Scientist: The target is a nuclear transport factor 2 family protein from Actinomycetota.

Target sequence: MADAPDLTDPTELVRTVQWLRDKALIEALPQRYAHGLDTRQFDKARAVFRDDCTVKGSLVEAPIDPYWEKLTPGVQAYQATMHFMGNQCCEVEPGADTGYVETYAVAYHMEEQDSGRADLVMGVRYCDDVARDGDGWLIVKRTAIPVWVRGPLPREP

Starting binder: MSDEELREKAEKVFEGILKEEDEKFKVVISELILRLIRRYADSKGDFSEETLKEFLKVLFRRIAFI

A model of the two together, with the target as the first chain:
Amino acid sequence: MADAPDLTDPTELVRTVQWLRDKALIEALPQRYAHGLDTRQFDKARAVFRDDCTVKGSLVEAPIDPYWEKLTPGVQAYQATMHFMGNQCCEVEPGADTGYVETYAVAYHMEEQDSGRADLVMGVRYCDDVARDGDGWLIVKRTAIPVWVRGPLPREP
Amino acid sequence: MSDEELREKAEKVFEGILKEEDEKFKVVISELILRLIRRYADSKGDFSEETLKEFLKVLFRRIAFI
């Protein structure tokens, strides 16, 4: 077992509280992303990514801004989306300026009822490298690993 | 066709699609996508570049696969 901090020591207490705050802020980044997308507050969702962030998805890798330009009209076109985020593993050392958070997601993409278009559900692992930004944190590299998909797939050209 | 051969072929085809549609994107073929490609090509009995191209275009248009 790693050495536990001595919380009766004020210096170790402050460092531990700062570490816990950092962990909570890092874990919030993927959740803020999901909430921003699903409530159509795209600027709020975009804000969790540093401007030089790269995104690696299922079919493409791109800088965040070109990726965002393709993503948001596509999200808007669904009647609703819901990214259910959880099962997080967060790795940050006390005092560090970088960290990592991995988040499981089930992403629901719901079409208009009776549109002739089928819903799509995807299981994804979001693997996010993060960096400190002032008193907060930002995602600087996202790898979205698709695990499974449910919904009709195209069978015709 | 081995998984490695299929991946290389799909990557070549998708690079062509991206040159035509969006030069800012680099090709990635995830393991899930490779399995979907194989299943589609198997159902058609056809691993030609034309068949792969049509399937990849459809996937690329669906933002869930981005």

Colleague: The structures are computed rather than measured, so every effect on binding is a prediction.

Scientist: What do the binder mutations F25M, E49D, F60H and A64G do?

Colleague: The mutant ranks far worse than the start. Originally, binder Phe25 lies against target Val60, Ala62, Pro66, Tyr67 and Lys70, and binder Phe60 shares that patch. Losing their nonpolar rings may be costly, but the mutant cannot be placed reliably.

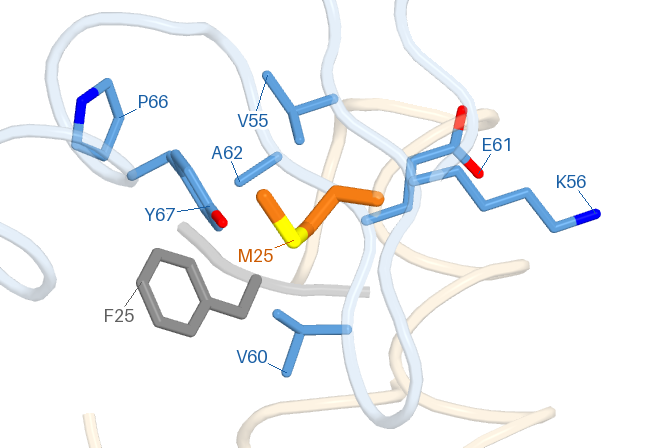
F25M overlaid on the earlier pose, with the old side chain gray, the new orange, and target residues including Val60 and Tyr67 blue. Here and below, any dashes link polar atoms that lie close in one sampled model; only those that persist from model to model count as bonds in the text.

Scientist: And V28I with F65R, both in loops?

Colleague: Predicted binding is weaker. Binder Ile28 keeps the backbone hydrogen bond to target Leu59. Binder Phe65 sits among target Leu120, Met122, Val149 and Leu153, whereas arginine moves to target Tyr67 and Lys70, perhaps because the greasy patch suits a charge poorly.

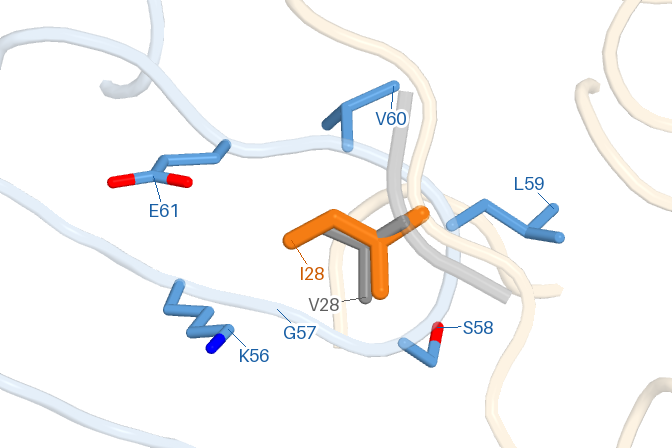
V28I beside target Lys56, Leu59 and Val60.

Scientist: What about I29F, E54D, R62V and I63E?

Colleague: That ranks worse, and the pose shifts. In the binder's third helix, Val62 loses arginine's hydrogen bond to target Pro152. Binder Glu63 leaves isoleucine's site at target Leu71 and Tyr78 to hydrogen-bond with target Ser58 and Leu59, possibly a poor exchange for hydrophobic burial.

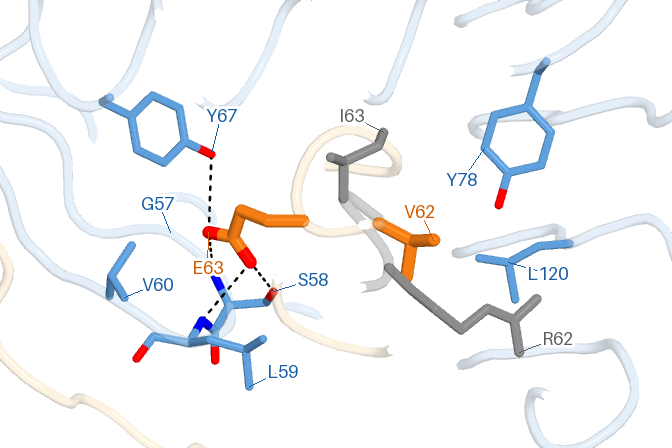
I63E and R62V with target Ser58, Leu59 and Tyr78.

Scientist: How about L36F with F65K?

Colleague: Predicted binding is far weaker, with no dependable pose. The binder's original Leu36 and Phe65 both meet target Val149 and Leu153. Added bulk or charge could disrupt that nonpolar cluster.

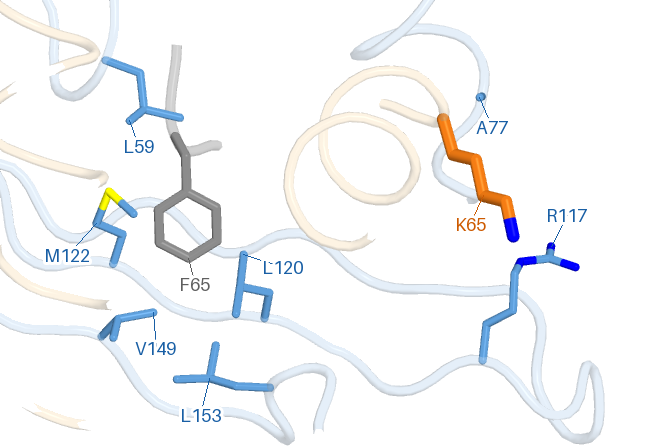
F65K overlaid on the earlier pose, near target Leu120 and Met122.

Scientist: And I29T with L32Y?

Colleague: The predicted effect is strongly negative. Binder position 29 only grazes the target either way. In the binder's second helix, Leu32 rests on target Pro146, Val147 and Trp148. Tyrosine gives up the latter two while hydrogen-bonding to target Val149, which suggests a poorer fit.

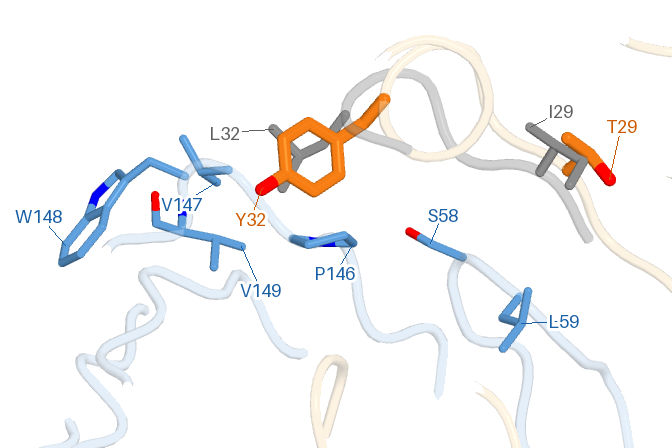
L32Y and I29T with target Ser58 and Pro146 through Val149.

Scientist: What happens with K26M, V28I, L59F and F60I?

Colleague: It ranks worse. Binder Met26 retains the backbone bond to target Glu61, but binder Ile28 stops packing against target Leu59 and Val60. Binder Ile60 loses phenylalanine's contacts with target Val60 and Lys70. Thinner coverage of this strand may be responsible.

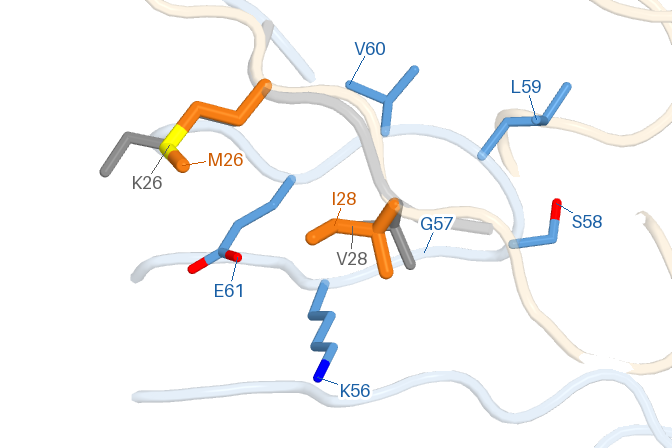
V28I and K26M along target Lys56 through Glu61.

Scientist: And F25M, K26Y, L56F and F65L?

Colleague: Predicted binding is weaker, and the binder shifts. Its Met25 lacks phenylalanine's contact with target Tyr67, while its Leu65 moves from the patch around target Met122 to target Tyr67, Lys70 and Leu71. No single mutation can be blamed.

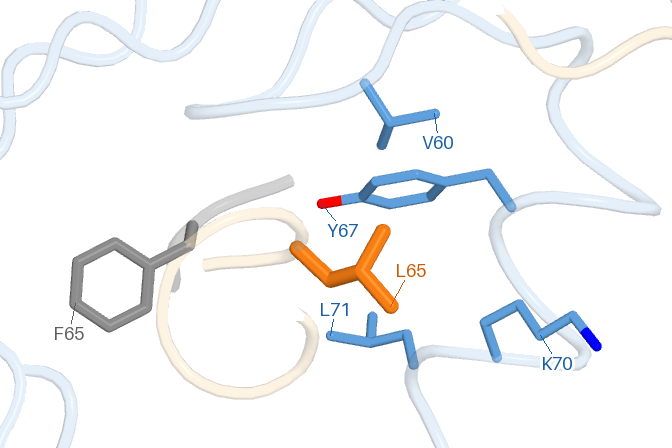
F65L near target Tyr67, Lys70 and Leu71, with the old binder overlaid on the new pose.

Scientist: What do E23I and K26E do in the first loop?

Colleague: This mutant ranks better and becomes the best design so far. Neither residue at binder position 23 makes lasting contact. Binder Glu26 keeps the backbone bond to target Glu61 and adds packing against it. Both are acidic, so the contacts don't readily explain the gain.

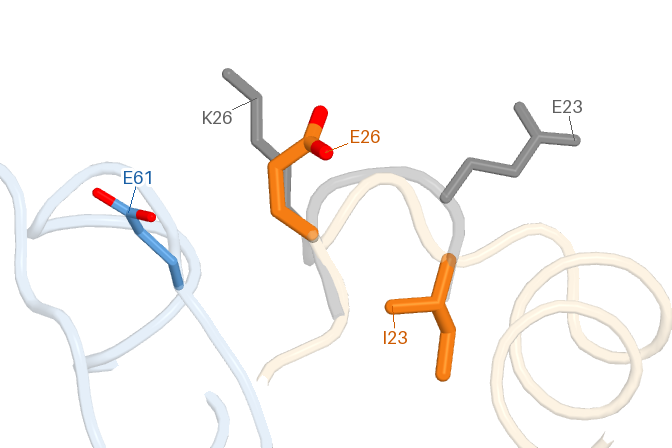
K26E and E23I with target Glu61.

Scientist: On that background, what about F14L, E21K, K44R and F55A?

Colleague: Predicted binding is stronger, so all four carry forward into the best design so far. Binder Leu14 keeps target Leu59 but releases target Val60, and binder position 55 switches from target Leu153 to Pro154. Binder Arg44 newly reaches target Pro157, and binder Tyr40 gains target Pro154 and Arg155. Engaging the target's tail may outweigh the contacts lost at target Ser58.

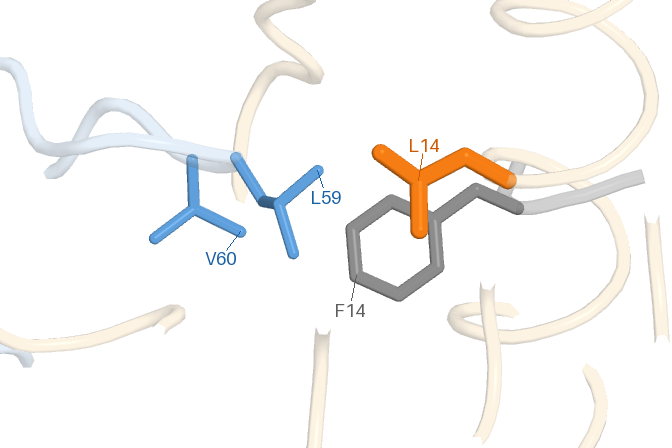
F14L beside target Leu59 and Val60.

Scientist: And F47Y with E49D?

Colleague: The ranking is essentially unchanged, and neither is kept. These binder positions, in a loop and the third helix, have no persistent target contact before or after.

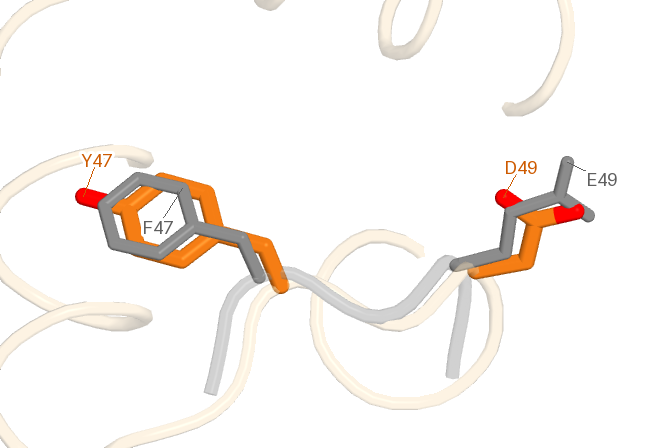
F47Y and E49D, with no target residue close enough to draw.

Scientist: What about V28L with Y40V?

Colleague: It ranks far worse. Binder Leu28 keeps the backbone bond to target Leu59 but loses valine's packing there. Binder Val40 touches target Pro154 but, unlike tyrosine, misses target Arg155. Either valine's strand-friendly branching at 28 or the ring's reach at 40 could matter.

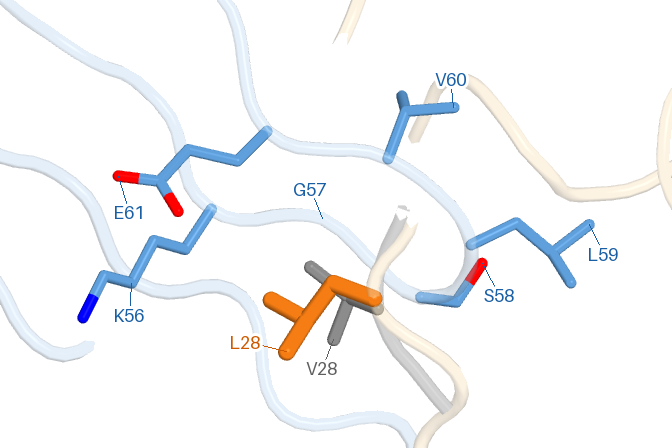
V28L beside target Lys56, Leu59 and Val60.

Scientist: How do E26S, V27I, V58I and F60M fare?

Colleague: Predicted binding is much weaker. Binder Ser26 preserves the backbone bond, but binder position 58 loses target Pro154, and binder Val28 loses packing with target Leu59 and Val60. Several small changes in shape may add up, despite new contacts at target Ser58.

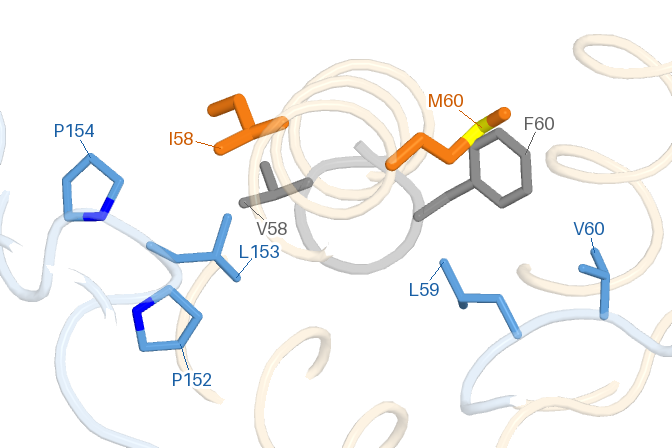
V58I and F60M with target Leu59, Leu153 and Pro154.

Scientist: And L14I with L32F?

Colleague: The predicted effect is negative. Both keep their partners, target Leu59 and target Pro146 through Val149 respectively. Binder Ser30 slips off target Pro146, so the larger ring might nudge the loop, though the contacts explain little.

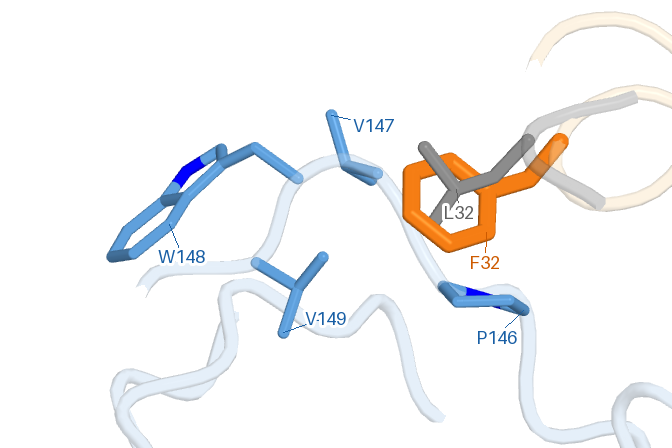
L32F against target Pro146 through Val149.

Scientist: What about I23Y, R35I, R62W and I66R?

Colleague: That ranks far worse, and its placement is uncertain. In the best design so far, binder Arg62 hydrogen-bonds to target Tyr78, and binder Ile66 nestles among target Met122, Val124, Ala144 and Pro146. Losing that bond or putting charge in that nonpolar pocket are plausible causes.

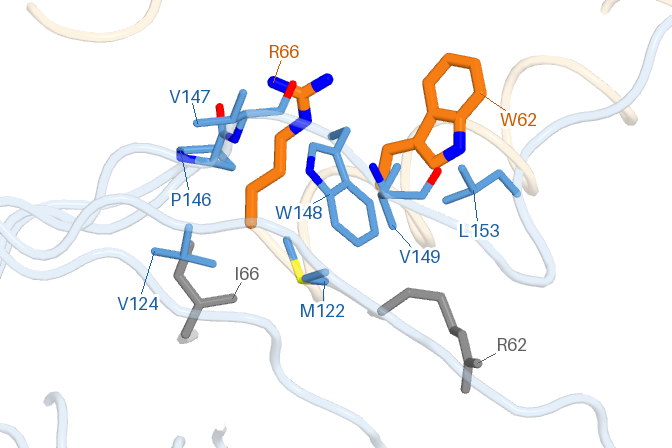
I66R and R62W overlaid on the earlier pose, near target Met122, Val124 and Pro146.

Scientist: And I33V with I37V, in the second helix?

Colleague: The predicted effect is roughly neutral, and neither carries forward. Binder Val33 still meets target Leu59 and adds target Ser58, while binder position 37 stays out of steady contact.

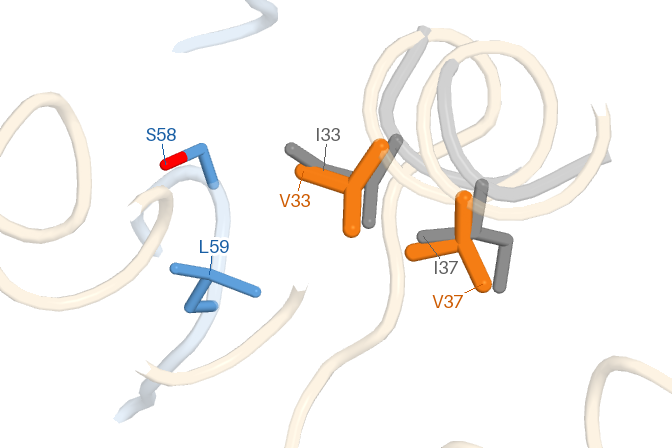
I33V and I37V with target Ser58 and Leu59.

Scientist: What if I33V comes with E15R?

Colleague: It ranks about level and is not kept. Binder position 15 engages nothing consistently, and either side chain at 33 reaches target Leu59, so isoleucine's extra carbon seems dispensable.

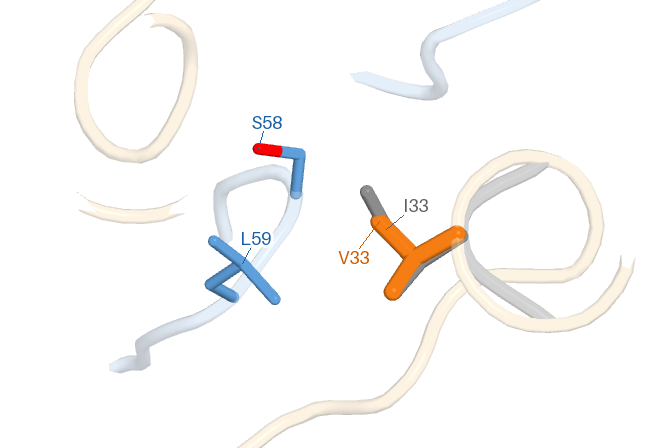
I33V beside target Ser58 and Leu59.

Scientist: How about F25A, V28P, S43A and I66L?

Colleague: Predicted binding is far weaker, with no trustworthy pose. Alanine removes binder Phe25's ring from target Val60 and Pro66, and proline lacks the amide hydrogen that binder Val28 can offer target Leu59. Either could hurt, as could altering binder Ser43, which touches target Glu156, or the pocket-filling binder Ile66.

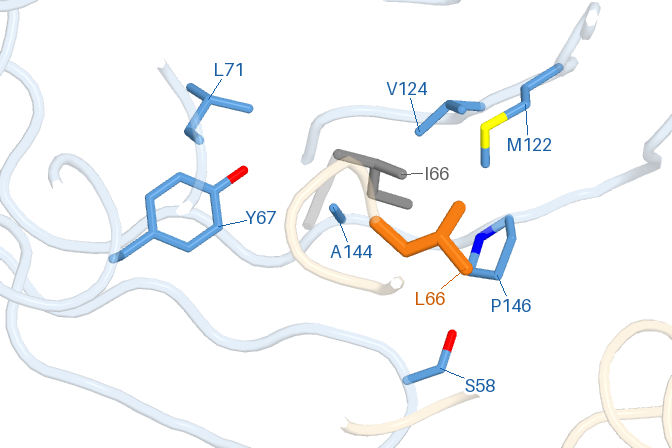
I66L with target Met122, Val124 and Ala144.

Scientist: And K24D, E26T, A55F and R61K?

Colleague: The mutant ranks worse. Binder Thr26 keeps the backbone bond to target Glu61, binder Phe55 still meets target Pro154, and the other two remain unengaged. Binder Leu18 and Val28 both lose target Val60, suggesting an indirect cost.

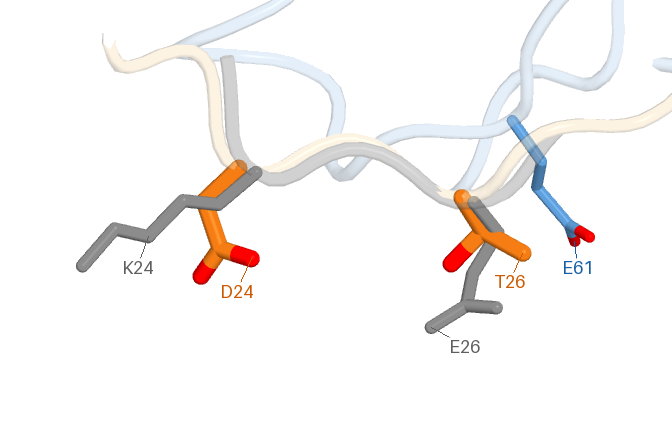
E26T and K24D with target Glu61.

Scientist: Which design is best overall?

Colleague: The one carrying F14L, E21K, E23I, K26E, K44R and F55A. It ranks far better than the start, and its interface is predicted with confidence.

Final binder: MSDEELREKAEKVLEGILKEKDIKFEVVISELILRLIRRYADSRGDFSEETLKEALKVLFRRIAFI

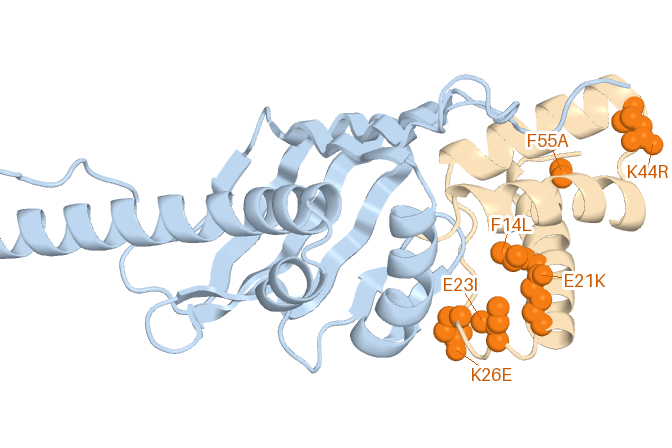
The final complex, with the target pale blue, the binder pale orange and side chains that differ from the start as orange spheres.

Scientist: So what does this target want from a binder?

Colleague: The predictions favor a loop whose backbone pairs with target Glu61 and Leu59 through binder positions 26 and 28, with a compact valine at 28 and an aromatic ring at 25. On the binder's helices, they favor Leu32 against target Pro146 through Val149, and Tyr40, Arg44 and Val58 along the target's tail. Binder position 33 accepts isoleucine or valine.

They also favor a hydrophobic end to the binder, which settles differently than at the start: Ile63 against target Leu120 and Met122, binder Phe65 against target Tyr67 and Leu71, and binder Ile66 near target Val124. They disfavor mutants with charge at those positions, rings at 32, or replacements for binder Phe25 or Val28. Those mutations always come with others, so each individual preference remains an inference.